Redesigning a nanobody against a bacterial FeoA-like protein

The target is a bacterial ferrous iron transporter FeoA-like domain-containing protein: MKKSNITAEKQLLLKKLSMANSGDEGRIVSVHGDNRFLSRITSMGLTIGSAINVIQNENKRPILVHARDTMIAINRKECEKILLEVMEK

The starting nanobody, numbered sequentially like the target: EVQLVESGGGLVQPGGSLRLSCAASGYSVSNMILGWYRQAPGKGREFVAAISILGRTYYADSVKGRFTISRDNSKNTVYLQMNSLRAEDTAVYYCAAKTIEDIDKQYWGQGTQVTVSS

Predicted structure:
């Protein structure tokens, strides 16, 4: 496959929430899991299209996000099931 | 395998308009990030516009207000409407895509030439 020579300035990326960096701003584009998981995520106000600010992502700890007016800690296994669109500068 | 085929390029006078199409196959455009990039002679590829899976649109500052990206899910196609074209818009325009199934991979079309000249 031919390597692309793109001038990296703006790029819309897809990231698992588990791999997002502190300071990332994005929107949820996919959430998958069993009914119990989906109900819990929805009850926290996290649905397709929700804006997410990633506050803290440290190894072996839940990922802390800010969504609307709420700080939410989401465990890493759950964050692997949430996909974000992130505009990278 | 996802394939992207651009069309609609050509020669146009300054101030003119042109619409590019990017037909996708192998995956639904509703589950893709799609974008347009361009490459002028002797320069690197630069971002032009993108449409997110959620339908949000993003533009480079140099084209904002003149170009419009849109998506037609029923035709599995993305468009770039280019208005008020300038000589500086002359480039090969490439369609690019990322899918939710393989977020680390970017797909590219072969490109279509746009030439803005008197």
């Amino acid at each position: 496959m031919k390597k692309s020579n793109i001038t990296a300035e703006k790029q819309l990326l897809l990231k698992k929430l588990s791999m997002a960096n502190s300071g990332d701003e994005g929107r949820i584009v996919s959430v998958h899991g069993d009914n119990r998981f989906l109900s819990r995520i929805t009850s926290m106000g996290l649905t397709i299209g929700s804006a997410i600010n990633v506050i803290q992502n440290e190894n072996k700890r839940p990922i802390l996000v800010h969504a609307r007016d709420t700080m939410i800690a989401i465990n890493r296994k759950e964050c692997e099931k949430i996909l974000l669109e992130v505009m990278e500068k | 395998e996802v394939q992207l085929v651009e069309s609609g390029g050509g020669l146009v006078q300054p101030g003119g308009s042109l619409r590019l199409s990017c037909a996708a196959s192998g995956y639904s455009v509703s589950n893709m990030i799609l974008g347009w990039y361009r490459q002028a002679p002797g320069k690197g590829r630069e971002f032009v516009a993108a449409i997110s899976i959620l339908g949000r649109t993003y533009y480079a500052d140099s084209v904002k207000g003149r170009f419009t990206i849109s998506r037609d899910n029923s035709k599995n196609t993305v468009y770039l409407q280019m208005n008020s074209l300038r000589a500086e818009d002359t480039a090969v325009y490439y369609c690019a895509a990322k899918t939710i199934e393989d977020i680390d991979k970017q797909y590219w079309g072969q490109g279509t030439q746009v030439t803005v000249s008197s």

All structures and binding outcomes here are computed predictions, not measurements.

1. Does S52→L in CDR2 cost us any binding? Yes, binding is predicted to drop. The serine hydrogen-bonds to target E85, while the leucine variant cannot be placed reliably. Leucine is bulkier and has no hydroxyl, and either could matter.

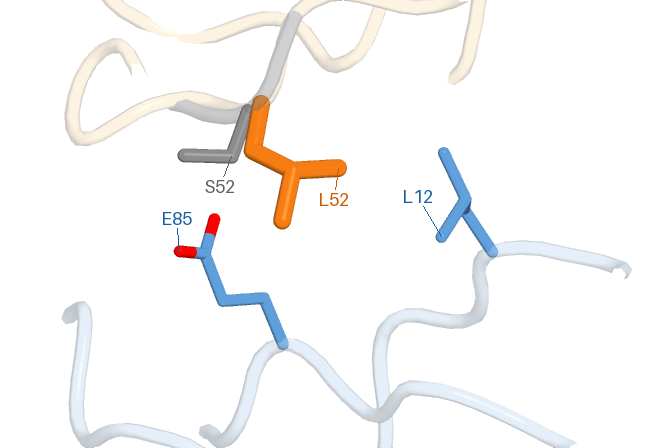
S52→L near target L12 and E85, with the old side chain gray, the new one orange and target residues blue. Each close-up shows one of several predicted models, with close polar atoms joined by dashes; only those that persist from model to model count as bonds in the text.

2. Would I53→Y with L54→N, both in CDR2, help or hurt? Hurt, and badly, the model says. I53 rests against target L14 and V29, its backbone hydrogen-bonding to E85, while L54 lies across target R27, V29, G49 and E85. No dependable binding mode survives, and either added bulk or added polarity could be responsible.

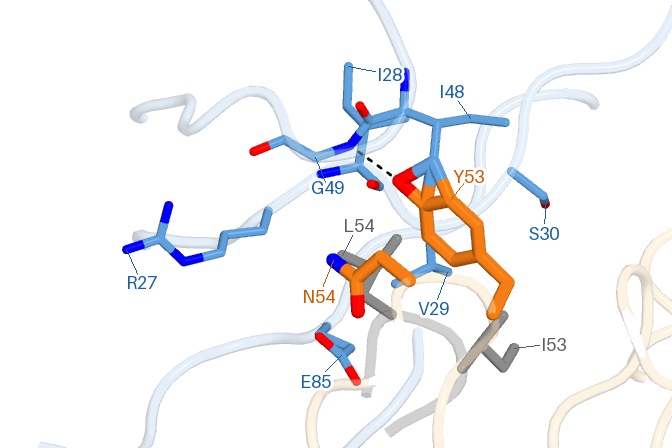
I53→Y and L54→N near target R27, V29, G49 and E85.

3. Does L54→R retain, exceed or fall short of the current lead's binding? It falls far short in the prediction, with no convincing placement on the target. Arginine probably suits this spot poorly because it brings a charge to target V29, next to the already positive R27.

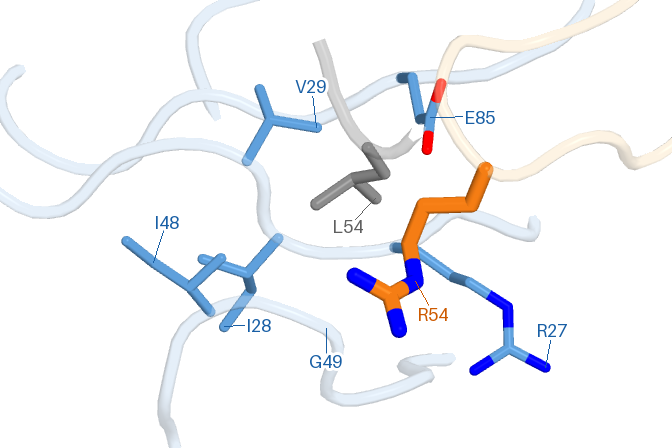
L54→R near target R27, V29 and E85.

4. Should we expect R56→F in CDR2 to leave binding intact or change it? Predicted binding stays intact, and the starting design remains the current lead. Phenylalanine leans on target R27 as arginine did, without the like charge. Any benefit may be offset by framework residues Y37 and W108 losing touch with target I6.

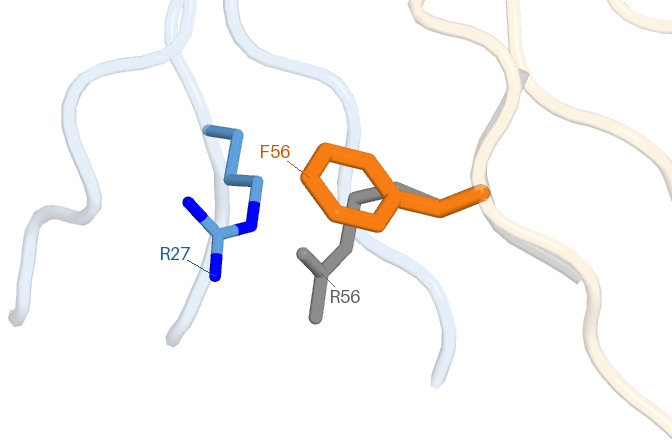
R56→F beside target R27.

5. Is the nanobody a worse binder after I100→M in CDR3? No, it is predicted to bind better, and this candidate becomes the current lead. Both side chains meet target L83, and binder Y37 loses its contact with target I6, so the contacts don't explain the gain. Flexible, unbranched methionine may simply fit more comfortably.

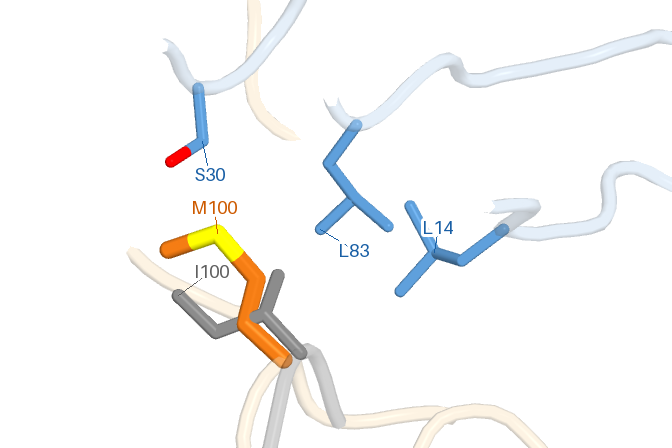
I100→M near target L14, S30 and L83.

6. Does L54→F cost us anything? No, modelled binding holds, though the swap is not adopted. The ring reaches target I28 and I48 but gives up E85. Elsewhere, binder I33 and M100 pick up target E85 and V29, while I53 loses target L14. It looks like an even trade.

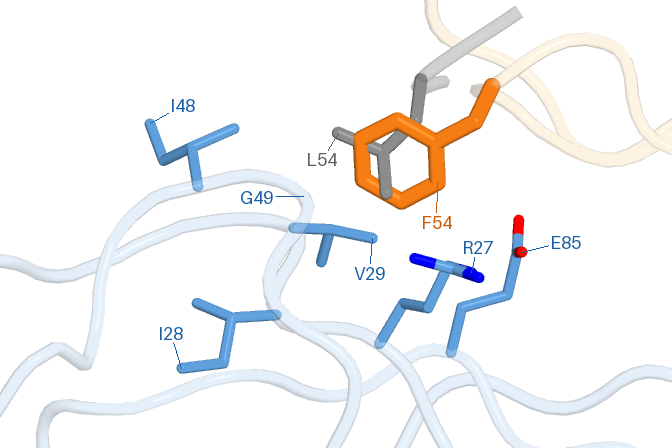
L54→F among target R27, I28, V29, I48 and G49.

7. Would L54→T with Y58→N, also in CDR2, help or hurt? The prediction is that they hurt greatly, leaving no trustworthy complex. Y58 normally covers target L12 and M87. Both swaps put small polar groups where larger side chains covered greasy surface, a plausible cause that we can't assign to just one.

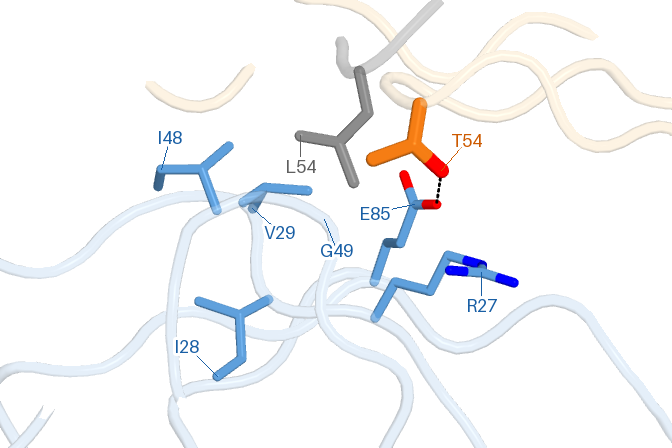
L54→T near target R27, V29 and G49.

8. Does S52→Q with I103→L in CDR3 match, beat or trail the current lead? It trails in computed binding. Glutamine touches target E85 without serine's hydrogen bond, and residue 103 keeps target L14 and K15 but trades L83 for K16. The nanobody shifts, gaining a backbone hydrogen bond from L54 to E85 but pulling Y58 off target L12. Either swap could be responsible.

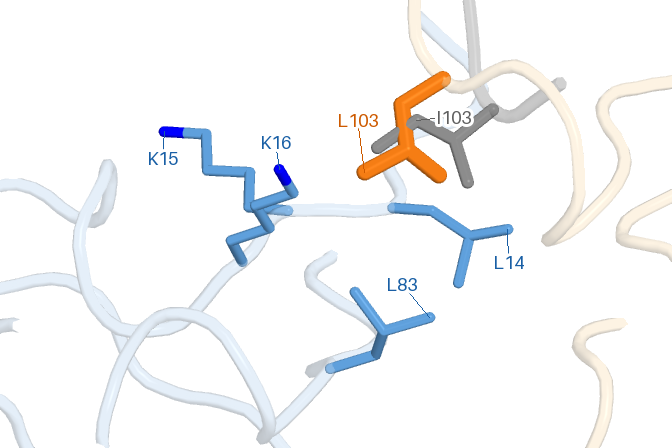
I103→L near target L14, K15, K16 and L83.

9. Will Y59→F in CDR2 with I103→V leave binding intact or change it? Change it for the worse, by prediction. Residue 59 only grazes target K10 either way. The shorter valine keeps target L14 and L83 but misses K15, and binder K64 now sits near the like-charged K10. Both changes might contribute.

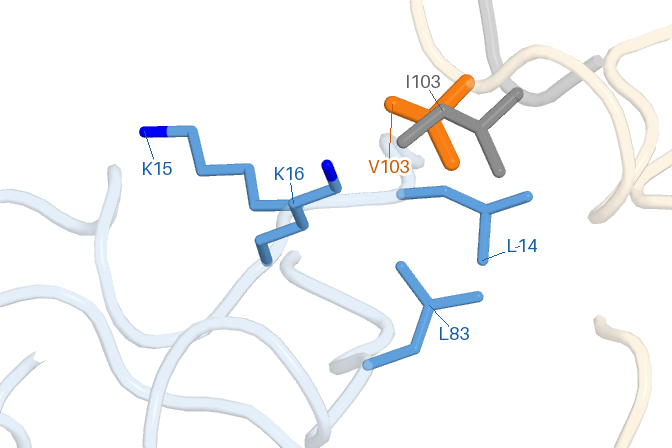
I103→V near target L14, K15 and L83.

10. Is the nanobody a worse binder after R56→H? Yes, it is expected to bind worse. Histidine hardly reaches target R27, which both arginine and phenylalanine lie against. That suggests covering R27 matters more than removing the like charge.

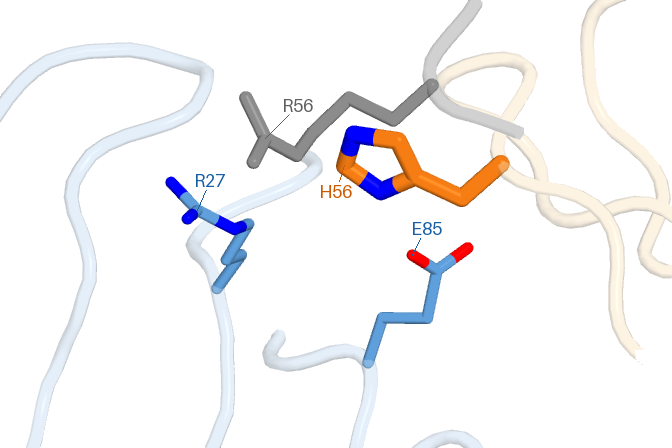
R56→H near target R27 and E85.

11. Do S52→H and R56→F together cost us binding? Yes, the predicted loss is large, and no reliable complex forms. The lead uses these positions to hydrogen-bond to target E85 and cover R27. Since R56→F alone was harmless in the starting design, crowding by the histidine is the likelier cause.

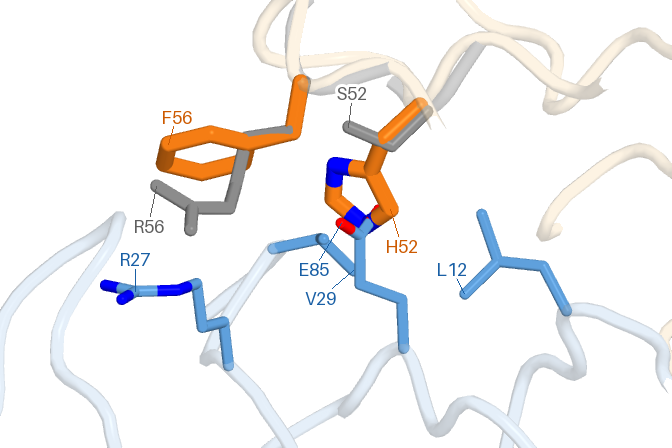
S52→H and R56→F laid onto the earlier design's pose, near target L12, R27, V29 and E85.

12. Would Y58→W help or hurt? Neither, really, in the model, so tyrosine stays. Tryptophan covers the same target L12 and M87, and the backbone of binder L54 gains a hydrogen bond to target E85. The patch seems to accept a larger ring without rewarding it.

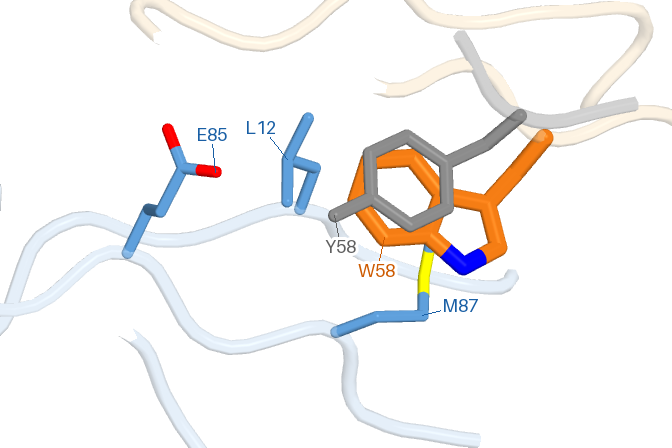
Y58→W near target L12, E85 and M87.

13. Does K98→R with T99→S, both in CDR3, retain, exceed or fall short of the current lead's binding? It exceeds it in the prediction, and both swaps carry forward. Arginine keeps lysine's contact with target L13 and adds a hydrogen bond to Q11, while residue 99 only brushes target L14 before and after. The new bond is a plausible explanation, though neither swap is tested alone here.

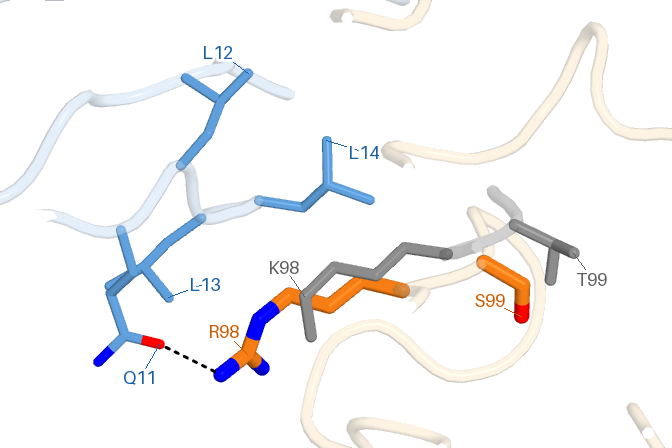
K98→R and T99→S along target Q11, L12, L13 and L14.

14. Should we expect I33→V in CDR1 with Y58→F to preserve binding or change it? Predicted binding changes for the better, making this the current lead. Valine keeps target L12 and L14 while letting go of L13, and phenylalanine still covers L12 and M87. Framework F47 now reaches target M87, and the L54 backbone hydrogen-bonds to target E85. Trimming the two side chains together may let the nanobody settle more snugly.

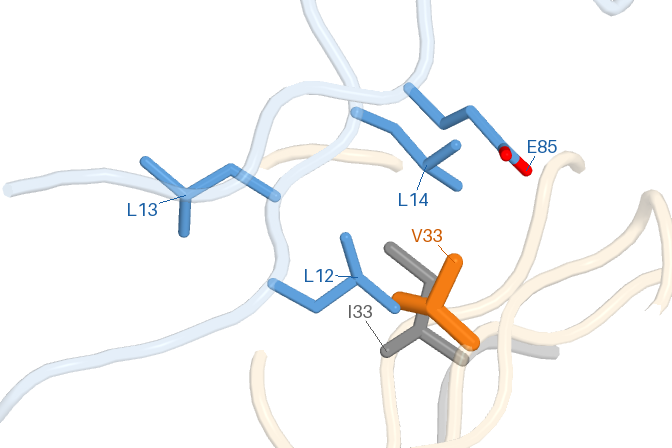
I33→V near target L12, L13, L14 and E85.

15. Is the nanobody a worse binder after S52→T? Yes, modelled binding weakens. Threonine keeps the hydrogen bond to target E85 and also presses against L12 and E85. A hydroxyl is therefore not enough, and since every larger residue tried here comes with a loss, space is probably tight.

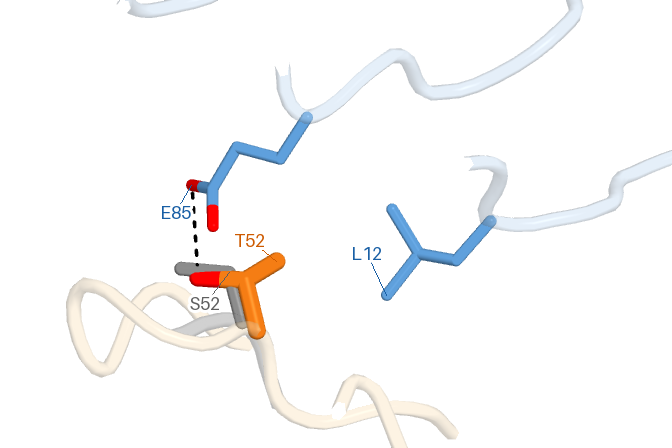
S52→T beside target L12 and E85.

16. Does R98→L cost us anything? Yes, a great deal of predicted binding, and the model finds no dependable arrangement. Leucine cannot make arginine's hydrogen bond to target Q11. Lysine lacked that bond too yet still rested on target L13, so length or positive charge probably matters as well.

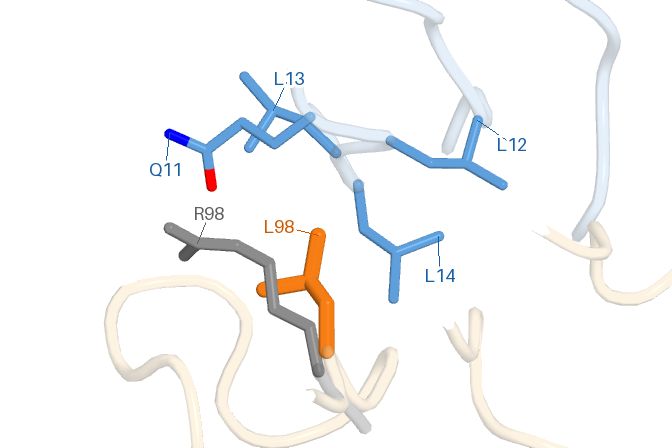
R98→L laid onto the earlier design's pose, near target Q11, L12, L13 and L14.

17. Would I51→G in CDR2 with M100→I help or hurt? They are predicted to hurt. Residue 51 stays at the fringe of target L12, but isoleucine only skims L14 and L83, where methionine sat against L83. Binder L54 loses target E85, and F47 loses M87. Undoing the earlier methionine gain probably contributes, and glycine may also loosen CDR2.

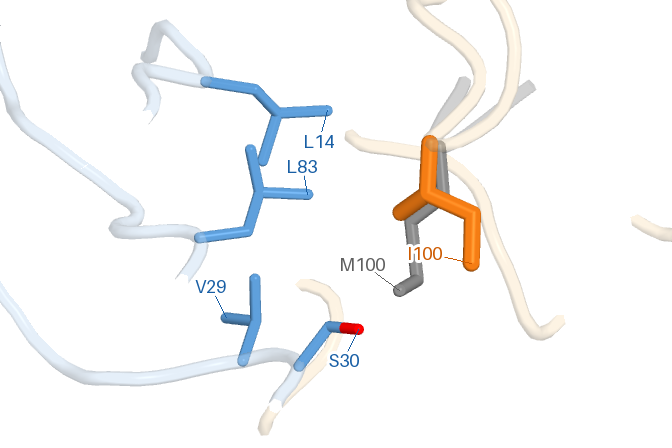
M100→I near target L14, V29 and L83.

18. Does L54→F with S99→G match, beat or trail the current lead? It trails far behind in computed binding. The ring again reaches target I28 and I48, but the backbone hydrogen bond from 54 to target E85 goes, and binder I53 loses target L14. Residue 99 stays peripheral. Since L54→F was neutral in an earlier lead, glycine may be making CDR3 too flexible, or the ring may suit this lead less well.

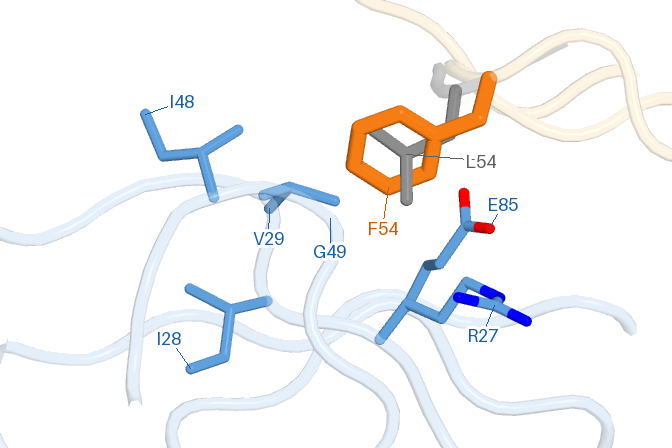
L54→F near target R27, I28, I48 and E85.

19. Will R56→G with S99→T leave binding intact or change it? Change it, and much for the worse, the model predicts. Glycine leaves target R27 without a steady partner at 56, and binder L54 comes away from target G49 and E85. Threonine only brushes target L14, as serine did, so the missing arginine is the likelier cause, though the swaps aren't separated.

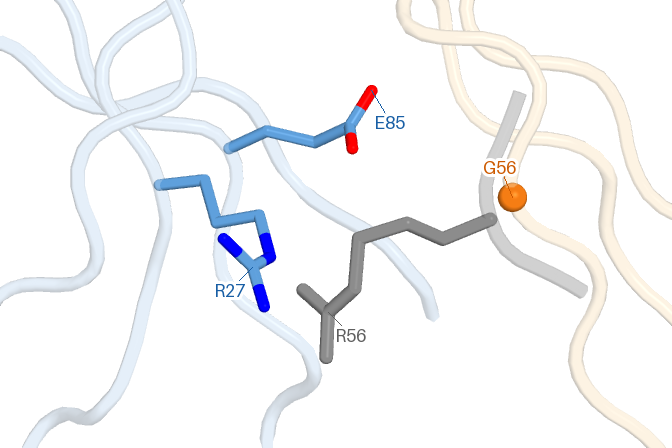
R56→G near target R27 and E85.

The best design is candidate 14, which carries I33→V, Y58→F, K98→R, T99→S and I100→M. It is predicted to bind far better than the starting nanobody, with a confidently modelled interface.

Its sequence is: EVQLVESGGGLVQPGGSLRLSCAASGYSVSNMVLGWYRQAPGKGREFVAAISILGRTFYADSVKGRFTISRDNSKNTVYLQMNSLRAEDTAVYYCAARSMEDIDKQYWGQGTQVTVSS

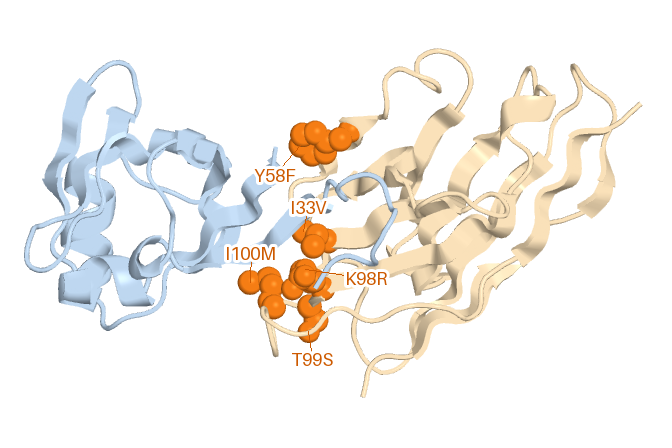
The final complex, with the target pale blue, the binder pale orange and side chains that differ from the start as orange spheres.

What does this target want from a binder? The predictions favor hydrophobic cover for its strand residues L12, L14, V29, L83 and M87. On the nanobody, that means valine at 33, isoleucine at 53 and 103, leucine at 54, an aromatic ring at 58 and methionine at 100, with framework F47 and A50 helping over target M87 and L12.

They also favor a few well-placed polar contacts. Target E85 takes hydrogen bonds from a small serine at 52 and the backbone at 53 and 54. Target Q11 and L13 suit a long arginine at 98, and target R27 wants a side chain at 56 that lies against it, such as arginine or phenylalanine.

The predictions argue against anything larger than serine at 52, charged or polar residues at 54, histidine at 56 and leucine at 98. Glycine at 51, 56 or 99 and shrinking 58 to asparagine also look risky, though each appears only alongside another swap.